# Shaping a minibinder against a Crp/Fnr family regulator

The target, a Crp/Fnr family transcriptional regulator from Oscillospiraceae: MDTAGLSQREWKRLEGLFLFRGLEREGLEEMLRDPRCTRKRCTRGTVVYSPQVYASSLGVLLSGRLEVSKEHLIVSTLGPGELFGAAALFQTGGAYATTLTARTECDVVLFPQELVEELFRRDGGAAMAYIRYLSDRVRFLSGKLDQLLAGGAEARLARYLVSRGTEDGVAALDCSLTGLAARLNVSRASLYRAFATLEDLGIVNRQGRQVHILDDVRLRSLQDPSQGTEL

The starting binder, 75 residues long: DDDDKRSLIEIIRSNKKNAIRTLEQLAKVLKRLGLDDLLPEVEKYVSNSDSSDYSSSSSSSSLVDAADSSSSSSN

Modelled complex:
């Protein structure tokens, strides 16, 4: 009970979280002993959160693996020491967009919104860390959207065009479109669609082998090396 | 497949909207808690995360729902 029934490893995971770094051990122990703090052991297959089951609590996975999904799509997997529910905390009537399912036996701890608010009142550094966490998440998700919207062929084409350099905003192709498709390892149809997409977005305009770069900043943002393969 | 890609895009858009909404609600919570000195930081991030203007490509952690995958929440 002194460490609220946590192993030394589990305890170190909690102490290391950005949210609790400003707390002394006794303060974290106090939070864990609070009757509003819930600890759950979930068997494999248990739904921990979903649009129907969410209860405005910040969760920490102490052991096991949680799978994050929507419908048939597995989006990610959470491992020990990771948080969940942070982007939905503080929302009234918020819709939890995904389902969290135990893929192994899991131990989780849930801190209701009231406890998190009390933490912020005691430690403004925790509040600042939470703000920073959410902000970083927005930037990360924006970057992932850019990658997914660009598609694989668009990213390869963008990287090629950037590598060609420009004279007065024009990149000159050094081969035919058939040769370019082969070089980029895409079908001709995919290459034509990639050009059409970039033209529809106002990023380029192709006149034969001359490609006018209309928005260099957006073109460069499309050349991410991780061409939508991380999921 | 294209249906999976569209679904993933919508999931990520929803998560982004939720994170922004939570930042907005957090500003109200901070006022209630007497932490007004933090409000400029929240408002800066809410304004910068608007769809109009960002330079992108900051990668820190997960694709969905707060604390996800291998990138830790150790910010």

The site is largely hydrophobic. A long target helix presents I131, L134, V138, L141, L145 and L148, with target F90, F120 and polar Q91 nearby. Binder helix 1 lies along this surface, helix 2 meets target M128 and I131, and a looping tail reaches target F140. All structures and outcomes here are computed, with nothing measured in a lab.

Each variant is made from the working design, the best so far, and compared with it. Substitutions are always in the binder, and target residues are marked as such.

## The helix flanks and the tail

What happens with Q25L+S69A, in helix 1 and the tail?

Prediction: Stability stays about the same, and the starting design stands. Q25 rests on target F90, whereas leucine meets target Q91 in a shifted pose. Position 69 only grazes the target as either serine or alanine, so it probably matters little.

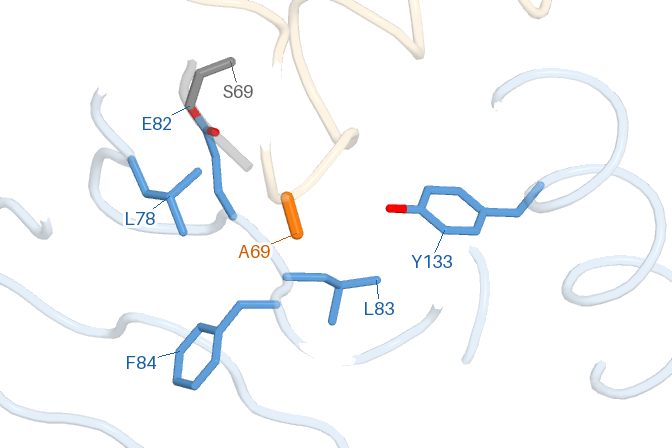
S69A near target L78 and E82, with the old binder laid onto the new pose, the old side chain gray, the new one orange and target residues blue. In every panel, a dashed line is a polar contact in that particular model; the text goes by what most predictions agree on, which may be fewer bonds.

How does L33V+Y45K+L63I fare?

Prediction: The complex is about as stable as before, and nothing is kept. The shorter V33 trades target F120 for R121, while binder V29 picks up target F120. In helix 2, K45 loses tyrosine's contact with target I131 and sits near the like charge of target R139. In the tail, I63 adds target V75. Gains and losses may cancel.

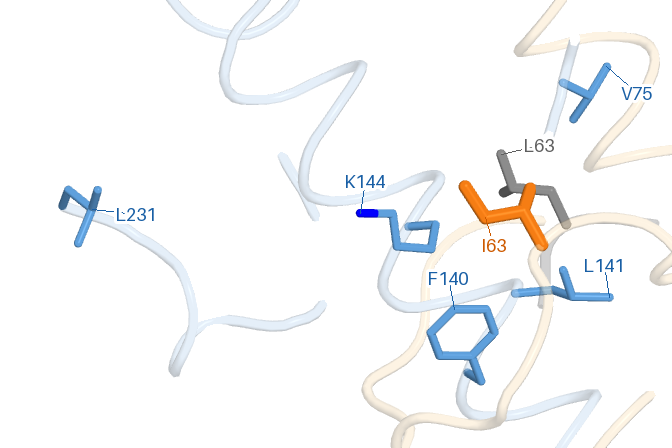
L63I beside target V75, F140 and K144.

What about I11Y+I20L+R32Y, all in helix 1?

Prediction: This variant is predicted to destabilize the complex strongly and is dropped. Beforehand, I11 lies against target K70, I20 touches target V138, and R32 forms a salt bridge with target E117. Tyrosine cannot replace that charge pairing, but the variant has no reliable pose, so the cause stays open.

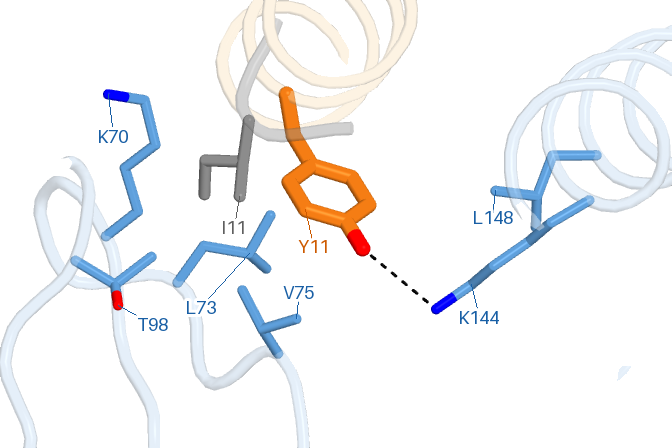
I11Y with target K70, L73, V75 and T98.

Suppose the substitutions are K16Q+V64P+D65E: what follows?

Prediction: Little changes in stability, so the working design stays. Q16 keeps lysine's contacts with target V138, L141 and S142, adding a hydrogen bond to the backbone of target V138. In the tail, P64 lets go of target V68 and R137, and E65 swaps a hydrogen bond to target G85 for packing against target F140. Those original tail contacts appear replaceable.

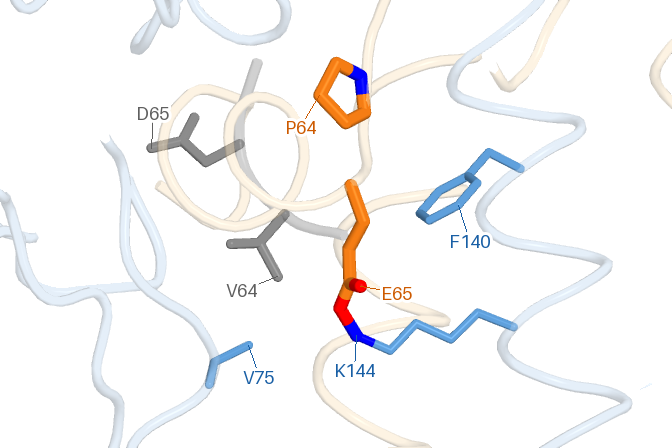
D65E and V64P near target V75, F140 and K144, with the old binder laid onto the new pose.

## Along the hydrophobic face

What does I12A+N18I do in helix 1?

Prediction: The pair is predicted to stabilize the complex, and both substitutions enter the working design. N18 offers a backbone hydrogen bond to target Q91, while I18 instead nestles against target A88 and A97, whose methyl groups suit a nonpolar partner. The smaller A12 keeps target L145 but releases target L141, which binder N15 takes up as the pose adjusts. Either substitution, or both, could supply the gain.

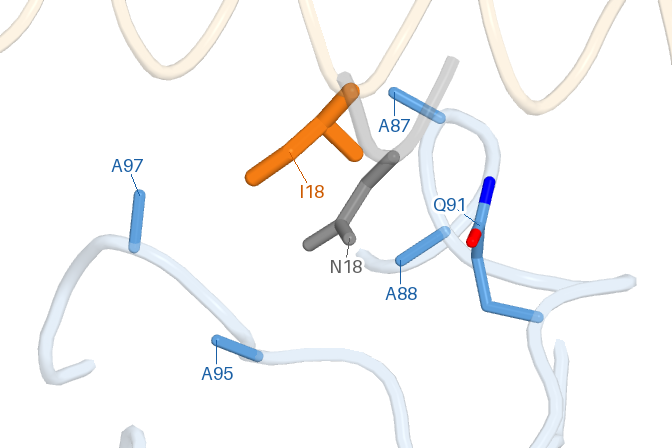
N18I among target A87, A88, Q91 and A97.

Where does L8K+L23M+L26F lead?

Prediction: It is expected to destabilize the complex and is set aside. L8 touches target L73, L148 and L231, but lysine retains only target L148. M23 adds target S135 and F26 adds target Y130, while binder I18 slips off target A88. A charge among leucines may be costly, or the reshaped middle of the helix may disturb its fit.

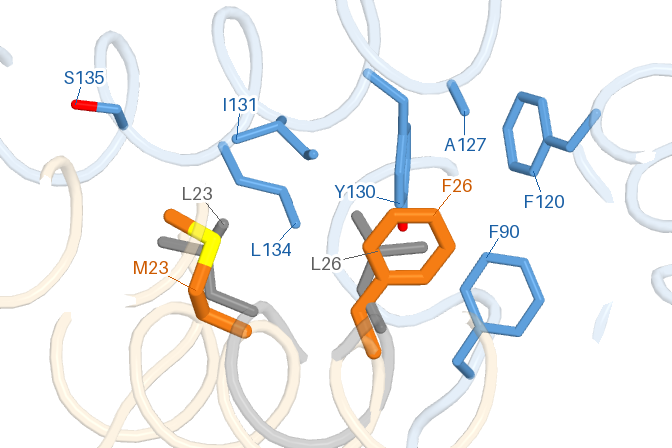
L26F and L23M against target F90, F120, Y130, L134 and S135.

How does the complex respond to I9N+N15L+L33M?

Prediction: A large destabilization is predicted, and the variant is discarded. In the working design, I9 meets target L148, N15 meets target L141, and L33 meets target E117 and F120. Asparagine at 9 would put a polar amide against a leucine, but the variant's placement is too uncertain for contacts to explain the result.

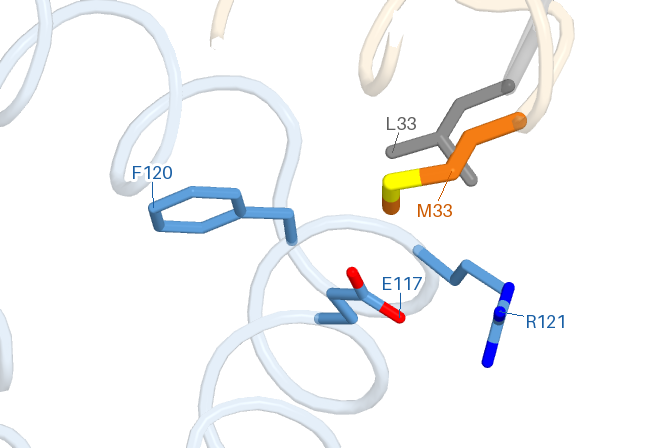
L33M near target E117, F120 and R121.

What comes of A12L+L33T?

Prediction: These substitutions are predicted to destabilize the complex, so A12 and L33 remain. Leucine at 12 keeps target L145 and adds target K144, while threonine at 33 exchanges target F120 for R121. The pose moves, and binder L26 also loses target F120. Valine at 33 shows the same exchange in a neutral variant, which points tentatively to the bulk of L12 or the polarity of T33.

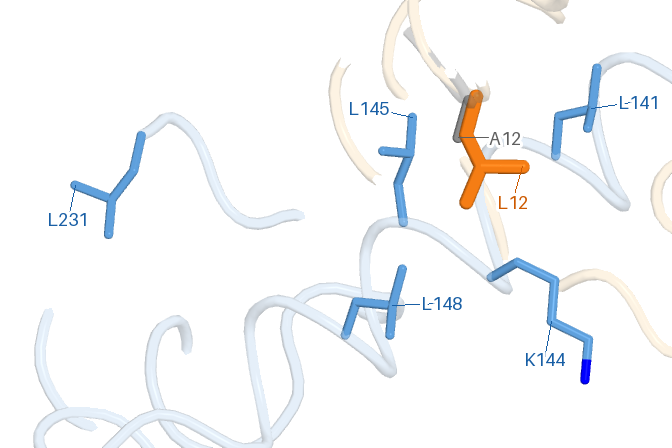
A12L beside target L141, K144, L145 and L148.

Which way does L8Y+Q25E+L38F go?

Prediction: The trio is computed to destabilize the complex and is not kept. Y8 stays on target L73 and hydrogen bonds to the backbone of target I74, but gives up target L148 and L231. E25 still touches target F90, and F38 settles on target G124 and M128, which leucine only brushes. The new contacts apparently fail to repay the losses, which include binder I18 leaving target A88.

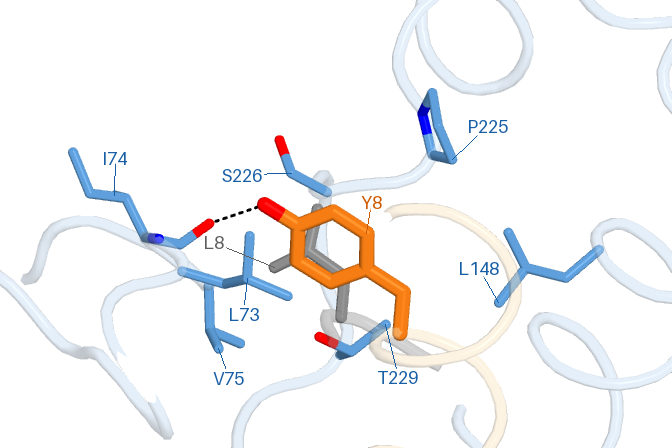
L8Y with target L73, I74, V75 and L148.

What is the effect of R13V+L30K?

Prediction: Together they are predicted to destabilize the complex severely, and neither is retained. V13 sits against target L145, which arginine only skims. L30 touches target I131, whereas lysine finds no lasting partner. The binder shifts, gaining a salt bridge from its E10 to target K70 but losing contacts at N15 and T22. Charge at a hydrophobic position is a plausible cause, though L30K is not tested alone.

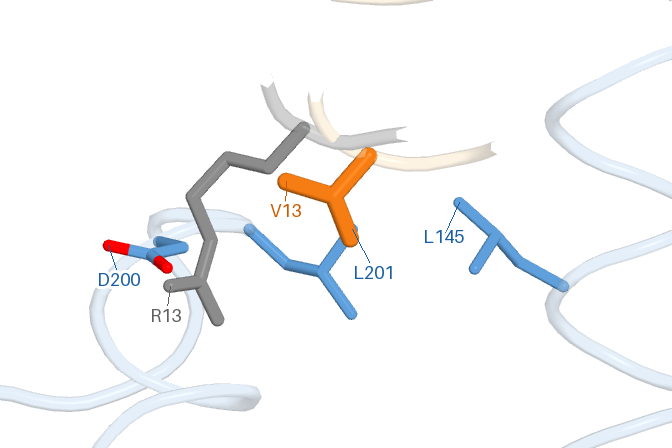
R13V near target L145, D200 and L201.

## Around target Q91 and binder helix 2

What should we expect from T22S+E41V+Y45K?

Prediction: This variant is predicted to stabilize the complex and becomes the working design. Like threonine, S22 hydrogen bonds to the backbone of target A87, but its bond to target Q91 now goes to the backbone too. Losing a methyl group may let the helix settle differently, since binder I18, L23 and L26 gain target Q91, I131 and Y130, respectively. V41 replaces a charged side chain against nonpolar target M128. K45 keeps target S135 but loses target I131 and R132 and approaches the positive target R139. Credit belongs to the combination.

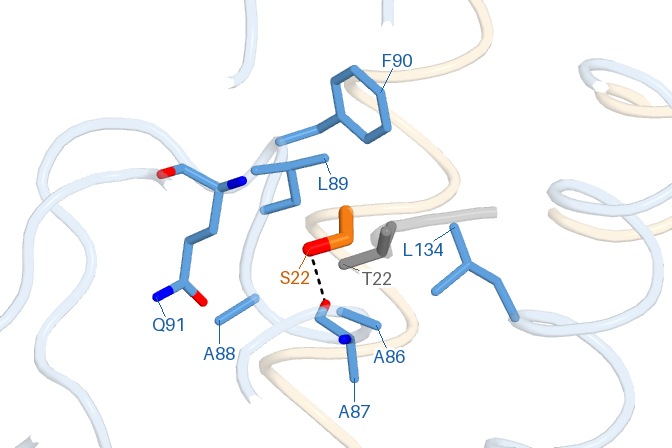
T22S among target A87, F90, Q91 and L134.

And how does I20L+S22T turn out?

Prediction: The pair is expected to destabilize the complex, so I20 and S22 stay. Leucine at 20 touches target V138 just as isoleucine does. Threonine resumes its earlier hydrogen bonds, and the packing of I18 on target Q91 and of L26 on target Y130 disappears. This reversal supports a preference for serine at 22, although I20L may share the blame.

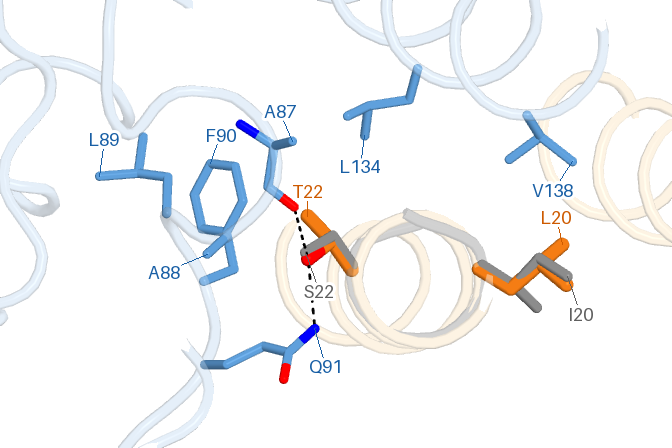
S22T and I20L with target A87, Q91, L134 and V138.

What does I9N+I18Y+S55N bring?

Prediction: Destabilization is the computed result, and the working design holds. N9 merely grazes target L148 and L149, where isoleucine packs. Y18 adds contacts with target A87, A95 and A97, yet binder D4, K5 and S22 each lose an interaction as the pose moves. Position 55 has no stable contact either way. Both variants containing I9N fare worse, suggesting that this position favors a nonpolar side chain.

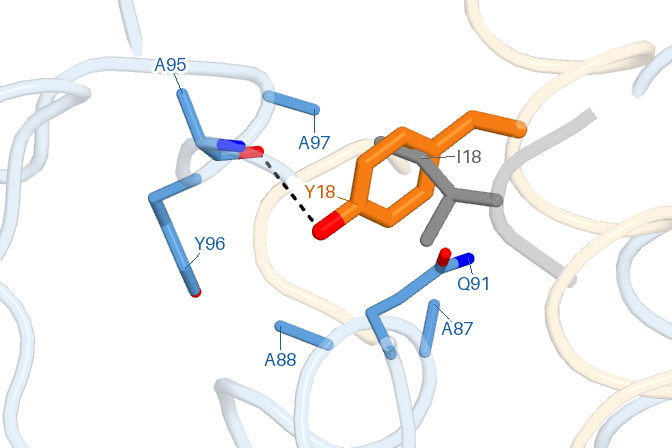
I18Y beside target A87, A88, Q91, A95 and A97.

## The N-terminal end of helix 1

How does D4Y+I11Q+R32K play out?

Prediction: It is predicted to destabilize the complex and is left behind. Y4 loses aspartate's contact with target L73, and position 11 moves from target K70 to V75. K32 keeps the positive charge but not the salt bridge with target E117, perhaps because it lacks arginine's reach and broad guanidinium group. Any of these changes could contribute.

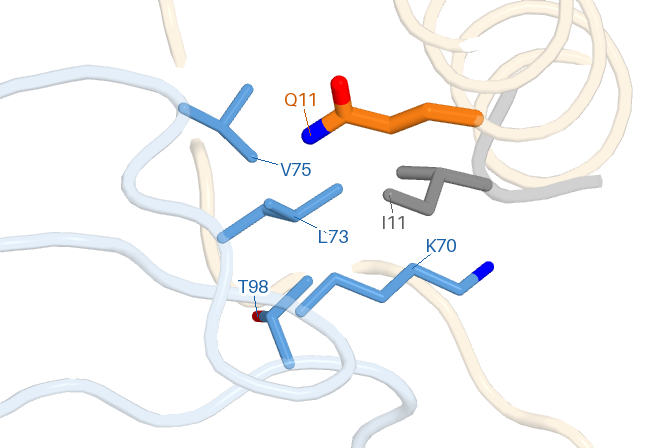
I11Q near target K70, L73, V75 and T98.

What happens with K5R+R21K+V42M?

Prediction: This set is modelled to destabilize the complex and is not adopted. R5 keeps lysine's contacts with target L148 and adds a salt bridge to target E154. K21 loses a faint touch on target Q91, and M42, like valine, lies against target I131. Elsewhere, binder L23 and L26 lose some packing, and binder K45 nears the like charge of target R132.

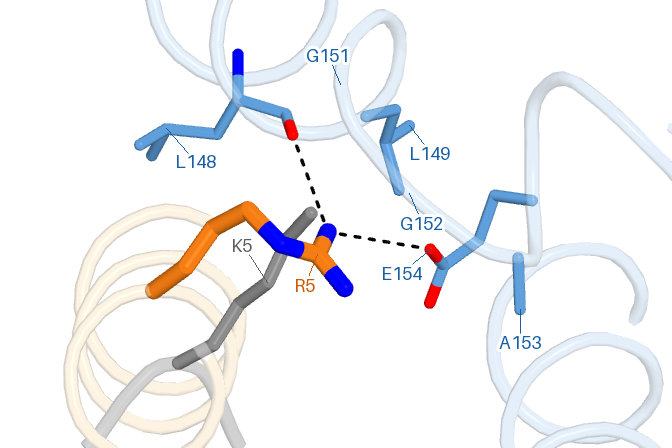
K5R with target L148, L149 and E154.

How does K5R+Y54G compare?

Prediction: Stability is essentially unchanged, and the working design stays. R5 again pairs with target E154 and hydrogen bonds to the backbone of target L148, though it no longer packs there. Position 54 has no steady partner before or after. K5R thus looks roughly neutral despite its salt bridge, implying that the previous loss comes from R21K, V42M or both.

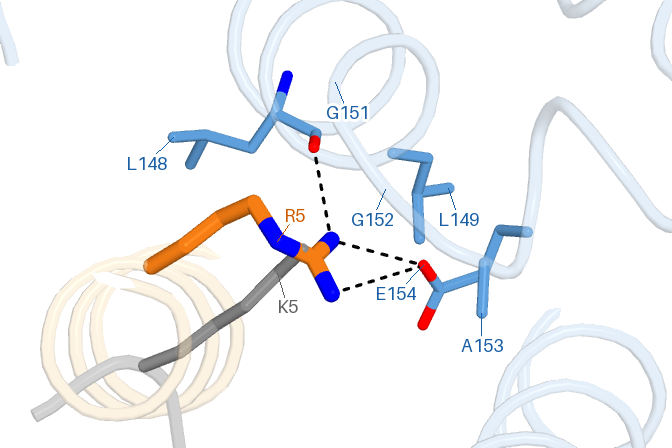
K5R beside target L148, G152 and E154.

## The whole interface

The best design carries I12A+N18I+T22S+E41V+Y45K and is predicted to form a far more stable complex than the starting binder, with a confidently modelled interface.

Its sequence: DDDDKRSLIEIARSNKKIAIRSLEQLAKVLKRLGLDDLLPVVEKKVSNSDSSDYSSSSSSSSLVDAADSSSSSSN

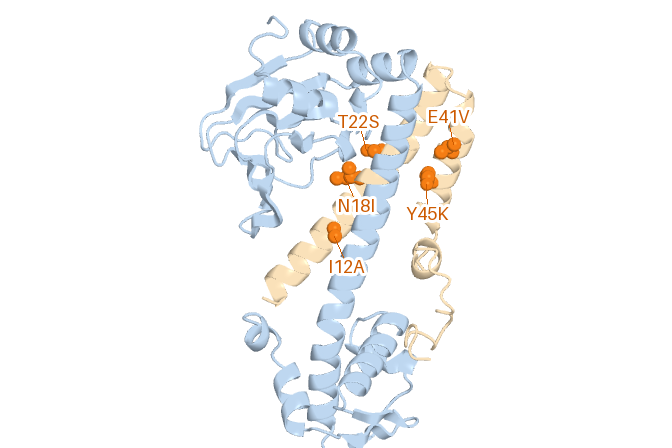
The final complex, with the target pale blue, the binder pale orange and side chains that differ from the start as orange spheres.

So what does this target want? The predictions favor a long helix with an aliphatic face. Binder L8 and I9 cover target L148, I18 meets target A88, and I20, L23, L26 and L30 follow the surface from target V138 to I131. Binder V29 and L35 reach target F90 and F120, while V41 and V42 cover target M128 and I131.

They also favor small side chains at binder positions 12 and 22, the latter with a hydroxyl that can reach the target backbone. Polar contacts frame this face: binder K5 with target L148, K16 with target S142, and R32 with target E117. Arginine at 5 and glutamine at 16 appear tolerated, as do the tail substitutions tried.

The predictions disfavor variants with lysine at 8 or 30, asparagine at 9, larger aromatic side chains at 8, 18 or 26, or replacements of I11 and R32. Because substitutions come in groups, each of these preferences is an inference. Across the variants, an added contact offers little predicted benefit when the rest of the helix loses its fit.